# Side-chain changes in a nanobody designed against a helix-turn-helix protein

The target was a helix-turn-helix type 11 domain-containing protein from Thermoprotei.

Target sequence: MSERKTAKEIILEVLKKEKRPLSPKEIQKITGLNYNTIRGRLQDLKKAGLVVRTEKGWLYKEYAK

Starting nanobody, numbered sequentially along the chain: EVQLQASGGGFVQPGGSLRLSCAASGYIEGYNFMGWFRQAPGKEREFVSAITINGPGLTYYADSVKGRFTISRDNSKNTVYLQMNSLRAEDTATYYCAPITVNYLLDGNVDVKYWGQGTQVTVSS

Modelled complex:
């Protein structure tokens, strides 16, 4: 039985591994997730303090200054 | 339709190692992951591992193989590998590779229409 993942977990893993800001469209190209789902989960991650929005895209907070 | 061919199977003693390869023979538009699956006689096909086709190479493993198997890919080719270490009798199966969508990770929905023949791995007790 495979281990299930949430869209939010997948998005966070992408941002942690890329170590640079990504747009929602870049995240979609990597993952295949629904675009509106990505945008919604990024807001949830921002509210949780795990990501920040920059001029160049979304970034895992530990890589922000 | 893309056809994927798994290779590298064989006979090995318990504790041994094998490395499987999966080469694409065509275009795999619309899929974001490559997956390894296996099927033992009389059992349902089960997930083994997956890796993203593009980007940072996110990897996923079934609990039964974590720490023993490693999935990887060649960025310059459409080839994915499965390094299998510390093999056990219960790893005996036909191993298949297939492109999958993210929906497999979310919901367990398999959208694979053609599996090919796979490659046999036999671990003797």
């Amino acid at each position: 039985m495979s281990e299930r993942k949430t869209a939010k977990e997948i998005i966070l893993e992408v941002l942690k591994k890329e170590k640079r800001p990504l747009s929602p469209k870049e995240i979609q190209k990597i993952t295949g997730l629904n675009y509106n789902t990505i945008r919604g989960r990024l807001q949830d991650l921002k509210k949780a303090g795990l990501v920040v929005r920059t001029e160049k895209g979304w970034l895992y907070k530990e890589y922000a200054k | 339709e893309v056809q994927l061919q798994a290779s590298g199977g064989g006979f090995v003693q318990p504790g041994g190692s094998l490395r499987l390869s999966c080469a694409a023979s065509g275009y795999i538009e619309g899929y974001n992951f490559m997956g390894w699956f296996r099927q033992a006689p009389g059992k349902e096909r089960e997930f083994v591992s997956a890796i993203t086709i593009n980007g940072p190479g996110l990897t996923y493993y079934a609990d039964s193989v974590k720490g023993r198997f490693t999935i990887s890919r060649d960025n310059s080719k459409n080839t994915v590998y499965l390094q299998m270490n510390s093999l056990r009798a219960e790893d005996t199966a036909t191993y298949y590779c297939a492109p999958i969508t993210v929906n497999y990770l979310l919901d367990g929905n398999v959208d694979v229409k053609y599996w090919g023949q796979g490659t046999q791995v036999t671990v003797s007790s």

All structures and binding changes reported here were computed, and none was observed experimentally.

## Step 1

Relative to the starting nanobody, the initial parent sequence, changing leucine 105 to serine greatly weakened the predicted association. In the binder's CDR3 loop, Leu105 had packed against target Ile10 and formed a backbone-to-backbone hydrogen bond with target Lys5. The variant had no reliable docking position. Serine retains the backbone groups, so the loss of a large nonpolar side chain was the likelier cause.

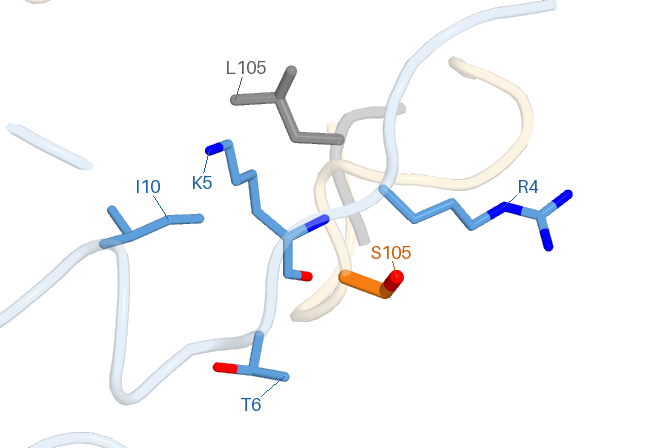
Leucine 105 to serine, overlaid on the parent pose near target Lys5 and Ile10, with the old side chain gray, the new one orange and target residues blue. Here and below, any dashes link polar atoms that lie close in one sampled model; only those that persist from model to model count as bonds in the text.

## Step 2

The variant changing asparagine 32 to glutamine and asparagine 54 to aspartate performed on par with the parent sequence in the prediction. Asn32, in CDR1, had hydrogen-bonded to the backbone of target Lys29 and touched Thr31. The longer Gln32 lost that bond but packed against target Ile30, Thr31 and Gly32, perhaps compensating. Position 54, in CDR2, remained peripheral. Neither change was kept.

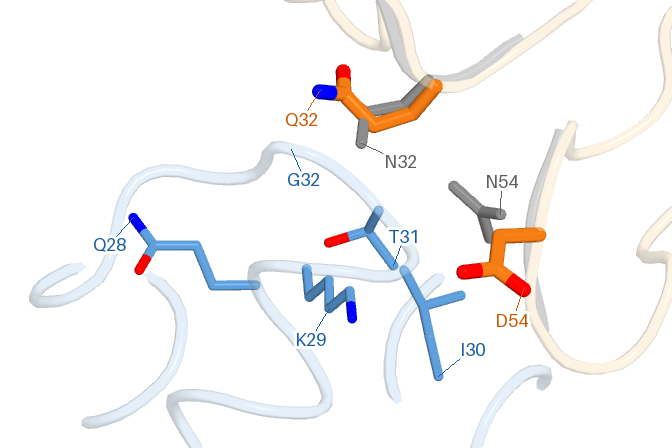
Asparagine 32 to glutamine and asparagine 54 to aspartate, with target Lys29 through Gly32.

## Step 3

Versus the parent sequence, changing glycine 57 to phenylalanine, valine 102 to isoleucine and leucine 105 to serine gave far worse predicted binding. Gly57 had grazed target Lys17, and Val102 had rested on target Leu33, but no dependable complex emerged for the variant. Ser105 had been damaging alone, so the other changes could not be judged.

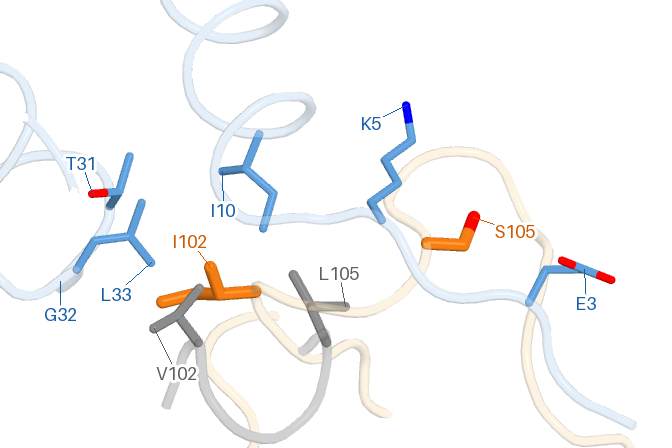
Valine 102 to isoleucine and leucine 105 to serine, with target Lys5, Ile10 and Leu33.

## Step 4

Changing proline 56 to valine, leucine 105 to glutamate and leucine 106 to valine made the binder much worse at holding the target, according to the prediction. Pro56 had lain against target Lys17, Glu18 and Ile30, and Leu106 against target Thr6. The variant's placement was uncertain. A charge beside target Ile10 was plausibly costly, although Glu105 was not tested alone.

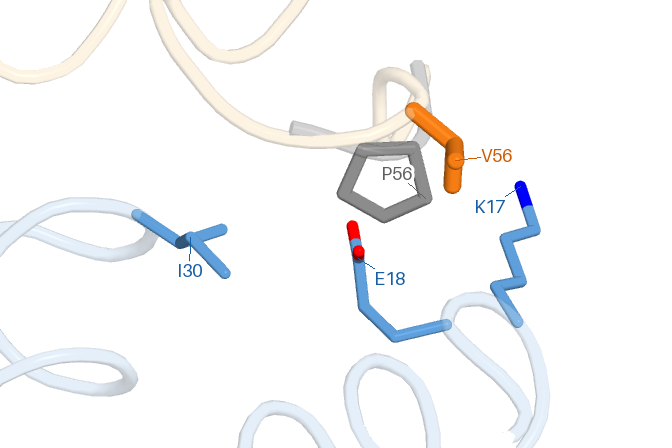
Proline 56 to valine, with target Lys17, Glu18 and Ile30.

## Step 5

For the leucine 58 to arginine variant, predicted affinity declined sharply, and no convincing pose remained. Leu58, in CDR2, had packed on Glu13, Val14 and Lys17 of a target helix. Although arginine could in principle pair with the glutamate, its length and charge probably suited neither the nonpolar valine nor the positive lysine.

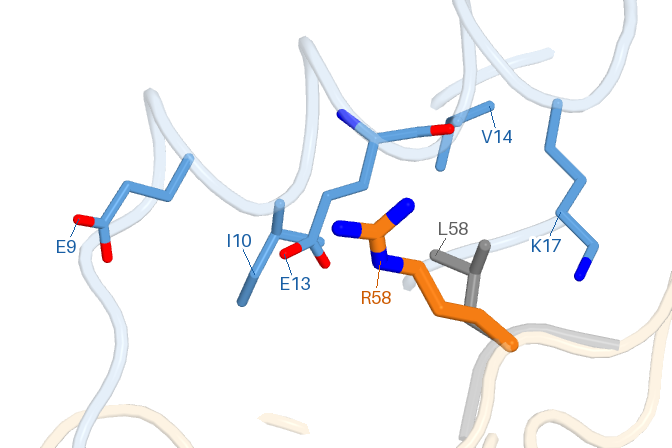
Leucine 58 to arginine, overlaid on the parent pose near target Glu13, Val14 and Lys17.

## Step 6

The change of threonine 52 to leucine tightened the binder's predicted hold. Thr52, in CDR2, had only brushed target Ile30, whereas Leu52 packed against it, presumably burying more nonpolar surface. Nearby, binder Asn32 gained a hydrogen bond to the backbone of target Ile30, and binder Pro56 shifted its packing from target Ile30 to Val14. This variant became the parent sequence.

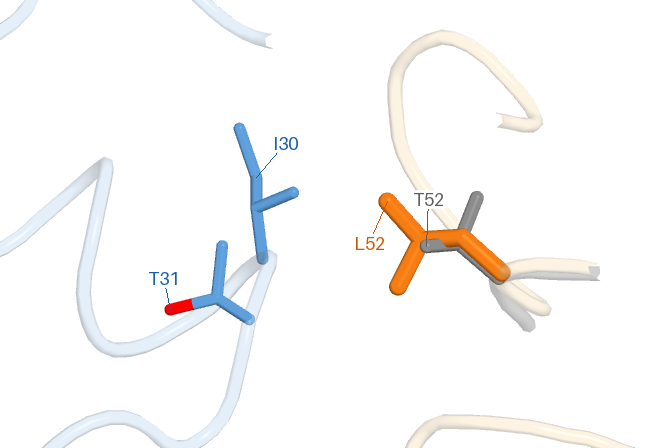
Threonine 52 to leucine, with target Ile30 and Thr31.

## Step 7

Relative to the parent sequence, changing asparagine 32 to lysine, proline 56 to leucine and valine 102 to proline greatly weakened the modelled association. Lys32 kept the hydrogen bond to target Lys29 but not that to Ile30. Leu56 lost target Val14 while bonding through its backbone to Glu18, and Pro102 touched target Gly32 as well as Leu33. Binder Phe47 and Asn54 also gained contacts, so the contacts alone did not explain so large a decline.

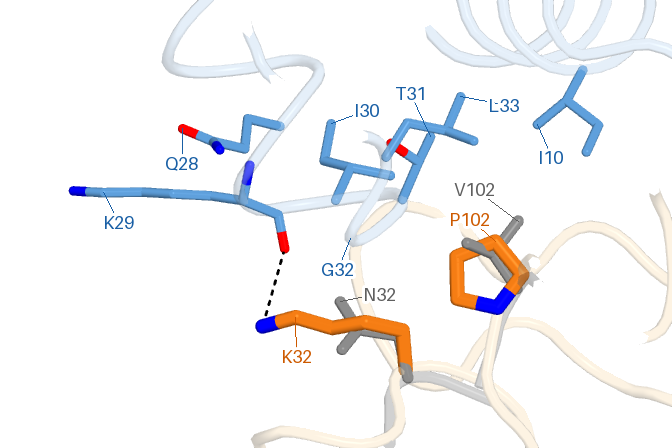
Asparagine 32 to lysine and valine 102 to proline, with target Lys29 through Leu33.

## Step 8

The asparagine 32 to tyrosine variant performed worse than the parent sequence in the prediction. Tyr32 packed on target Ile30, Thr31 and Gly32 but gave up the hydrogen bonds to the Lys29 and Ile30 backbone. Because glutamine had been tolerated without such bonding in step 2, the ring's bulk probably contributed too.

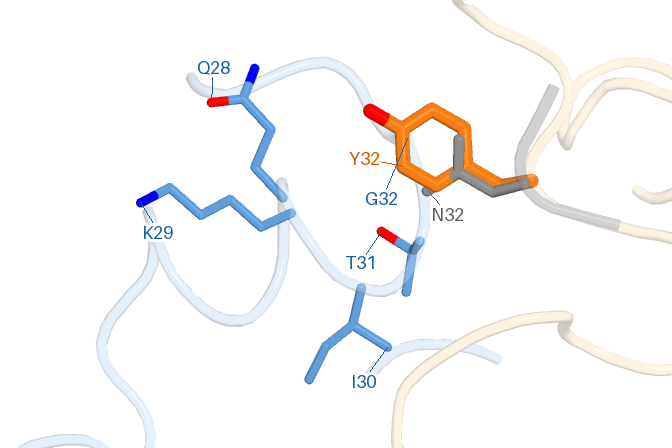
Asparagine 32 to tyrosine, with target Lys29 through Gly32.

## Step 9

Versus the parent sequence, changing leucine 52 to arginine, proline 56 to leucine and aspartate 107 to proline gave far poorer predicted binding, without a trustworthy pose. Arg52 put a charge where leucine had met target Ile30, and Leu56 removed a loop-stiffening proline. The backbone of Asp107 had hydrogen-bonded to target Arg4, an arrangement that proline could have disturbed. Any of these might have been responsible.

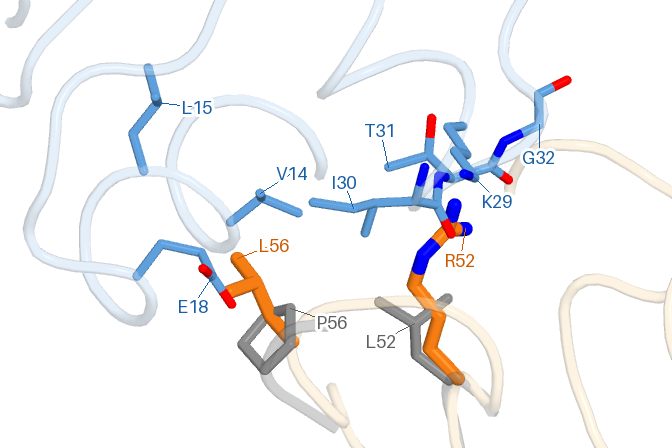
Leucine 52 to arginine and proline 56 to leucine, overlaid on the parent pose near target Val14, Glu18 and Ile30.

## Step 10

Changing valine 102 to glutamate and tyrosine 104 to serine left the binder much less able to hold the target, according to the prediction. Val102 had packed on target Leu33 and Tyr104 on target Met1. The variant could not be placed reliably, possibly because both changes removed hydrophobic CDR3 surface facing nonpolar partners.

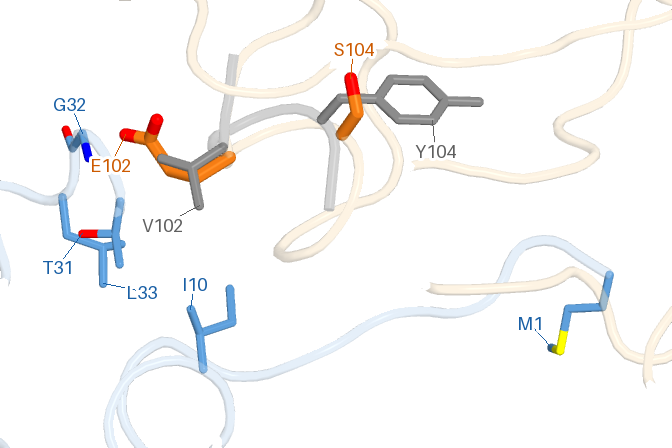
Valine 102 to glutamate and tyrosine 104 to serine, with target Met1 and Leu33.

## Step 11

For the variant changing glycine 57 to aspartate and leucine 105 to phenylalanine, predicted affinity improved. In this parent, Leu105 had held only its backbone hydrogen bond to target Lys5. Phe105 preserved it and added packing on that lysine, whose long aliphatic stem can support a ring. Asp57 came marginally into contact with the oppositely charged target Lys17. Their contributions were not separated, and both were carried forward.

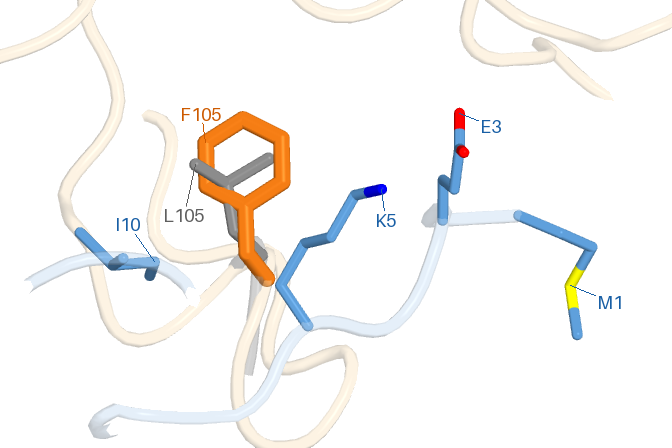
Leucine 105 to phenylalanine, with target Glu3, Lys5 and Ile10.

## Step 12

Changing asparagine 32 to tyrosine in the new parent sequence made the predicted hold much looser. Asn32 had bonded to the backbone of target Lys29 and Ile30 and touched Thr31. This time Tyr32 made no persistent target contact, so no packing offset the lost bonds.

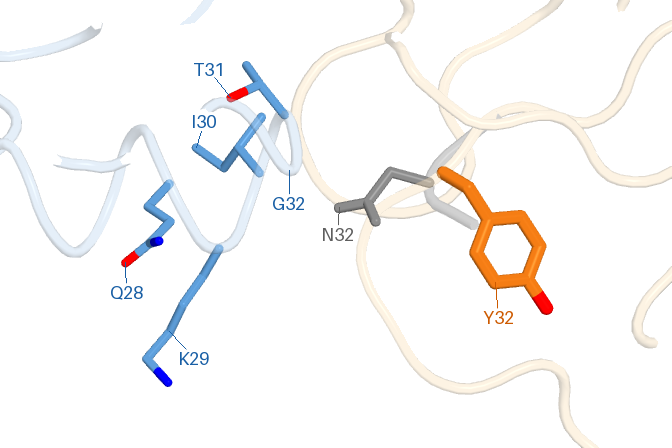
Asparagine 32 to tyrosine, with target Lys29, Ile30 and Thr31.

## Step 13

Relative to the parent sequence, changing asparagine 54 to leucine, tyrosine 104 to histidine and leucine 106 to aspartate severely weakened the predicted association, leaving no well-defined complex. Asn54 had only skimmed target Ile30, and Tyr104 had touched target Ser2. Leu106 had nestled against target Thr6, Ala7 and Leu33, making a carboxylate in that largely nonpolar site a likely, though unproven, cause.

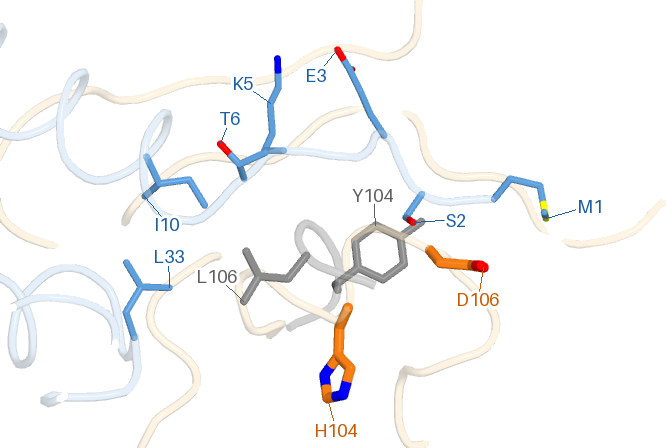
Tyrosine 104 to histidine and leucine 106 to aspartate, overlaid on the parent pose near target Ser2, Thr6 and Leu33.

## Step 14

The variant changing leucine 52 to tyrosine, proline 56 to phenylalanine and aspartate 57 to tryptophan performed far worse than the parent sequence in the prediction. Its docking position was unresolved. The aromatic rings together may have overcrowded CDR2, where Leu52 had fitted against target Ile30 and Pro56 against target Val14, Lys17 and Glu18.

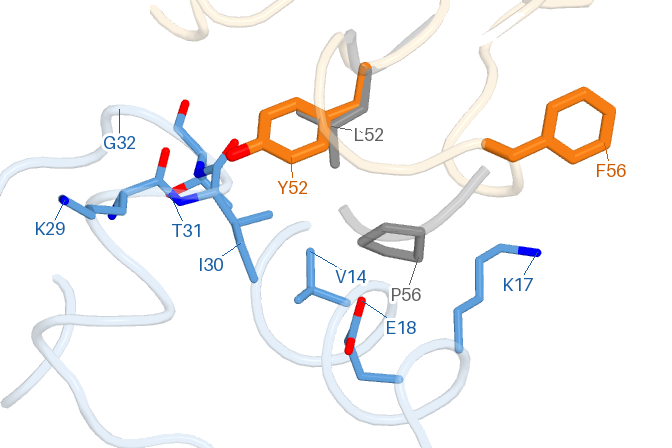
Leucine 52 to tyrosine and proline 56 to phenylalanine, overlaid on the parent pose near target Val14, Lys17, Glu18 and Ile30.

## Step 15

Versus the parent sequence, the aspartate 57 to glutamate variant was predicted to bind about equally well. Either acid made only glancing contact with target Lys17, so the extra methylene apparently mattered little. Asp57 was retained.

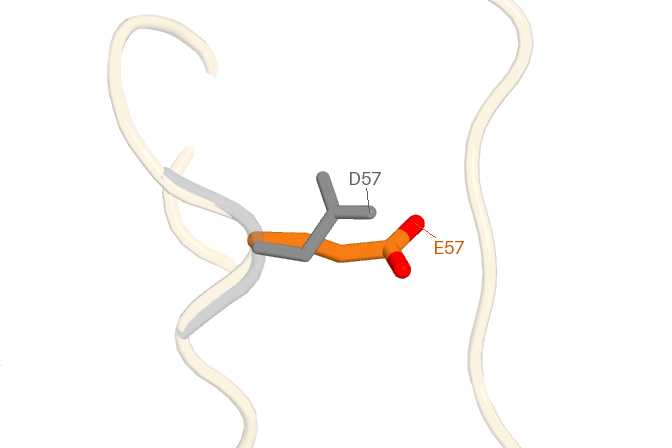
Aspartate 57 to glutamate, with no target residue close enough to be drawn.

## Step 16

Changing leucine 58 to valine, tyrosine 104 to phenylalanine and aspartate 107 to arginine made the binder better at holding the target, according to the prediction. Val58 packed on target Val14 as well as Glu13 and Lys17, which Leu58 had touched in this parent, suggesting that the shorter side chain sat more snugly on the helix. The ring at 104 moved from target Ser2 to Glu3, while position 107 remained at the fringe of target Arg4. No change could be credited individually, and all entered the parent sequence.

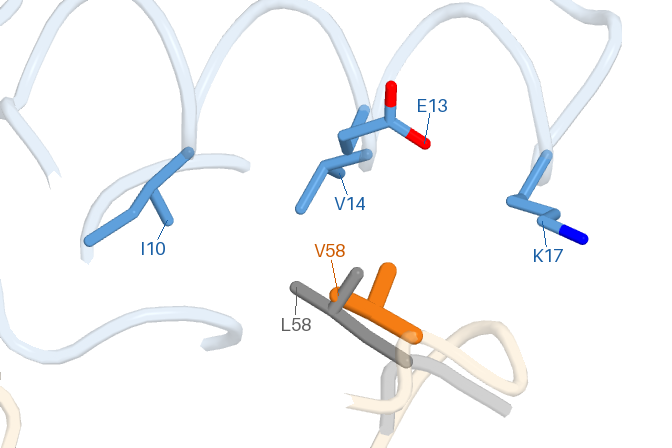
Leucine 58 to valine, with target Glu13, Val14 and Lys17.

## Step 17

For the asparagine 32 to tyrosine variant of this parent sequence, predicted affinity declined. Tyr32 lay against target Thr31 and Gly32 but again lacked asparagine's hydrogen bonds to the Lys29 and Ile30 backbone. A compact amide seemed to suit this helix end better than a ring.

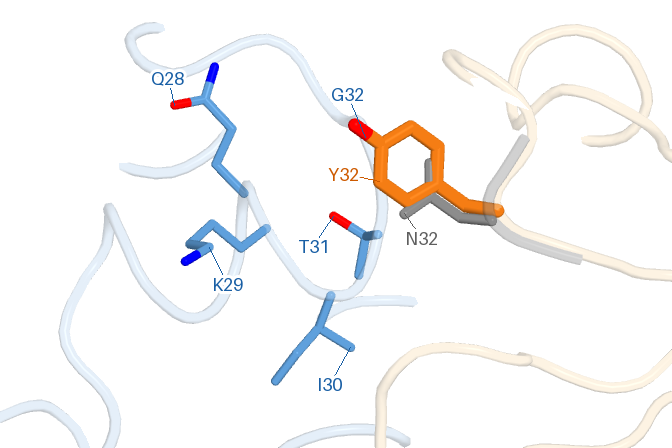
Asparagine 32 to tyrosine, with target Lys29 through Gly32.

## Step 18

Changing isoleucine 28 to proline and phenylalanine 104 to tyrosine left the predicted hold neither tighter nor looser. Position 28, in CDR1, made no lasting target contact with either residue. Tyr104 lost the packing on target Glu3 and merely grazed Met1, suggesting that this packing was dispensable. Neither change was kept.

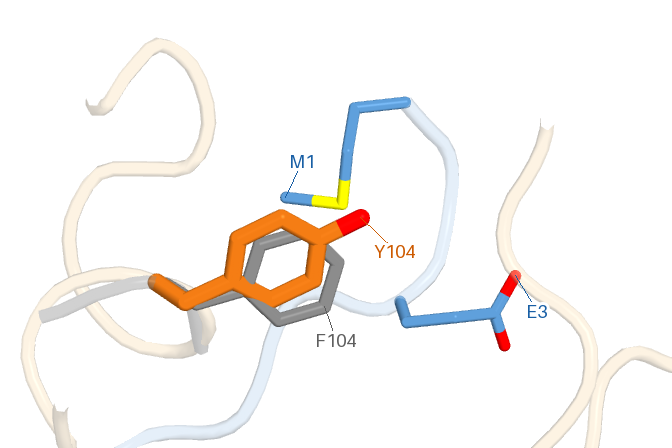
Phenylalanine 104 to tyrosine, with target Met1 and Glu3.

## Final design and target preferences

The best design was that of step 16, carrying Leu52, Asp57, Val58, Phe104, Phe105 and Arg107. Its modelled interface was well defined, and it was predicted to bind far better than the starting nanobody.

Final sequence: EVQLQASGGGFVQPGGSLRLSCAASGYIEGYNFMGWFRQAPGKEREFVSAILINGPDVTYYADSVKGRFTISRDNSKNTVYLQMNSLRAEDTATYYCAPITVNFFLRGNVDVKYWGQGTQVTVSS

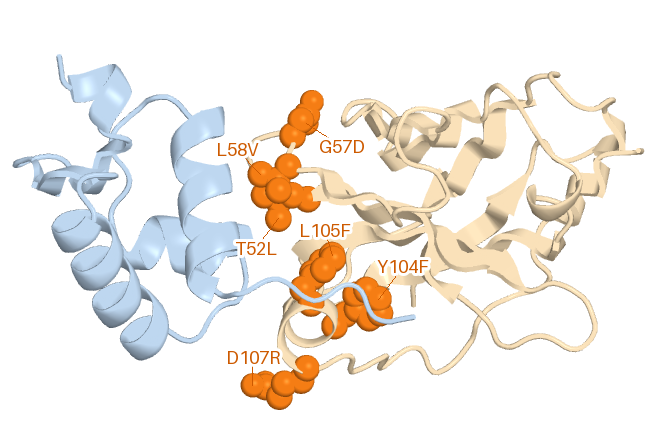
The whole final complex, with the target pale blue, the binder pale orange and side chains differing from the start as orange spheres.

The predictions favored nonpolar side chains of moderate size in CDR2: Leu52 on target Ile30, with Pro56 and Val58 on the helix bearing target Glu13, Val14, Lys17 and Glu18. At binder position 32 they favored an amide, with asparagine bonding to the backbone of target Lys29 and Ile30. In CDR3 they favored hydrophobic residues: Val102 on target Leu33, Leu106 on target Thr6, Ala7 and Leu33, and Phe105 packing and backbone-bonding with target Lys5. Framework residues Phe47 and Tyr60 added packing on target Glu3 and Lys5, respectively. Either acid served at binder position 57, as did phenylalanine or tyrosine at 104.

The clearest changes to avoid, each tested alone, were tyrosine at 32, arginine at 58 and serine at 105. Charges at 52, 102, 105 or 106, replacement of Pro56 and clustered aromatics in CDR2 were also disfavored by the predictions, though only in combination with other changes.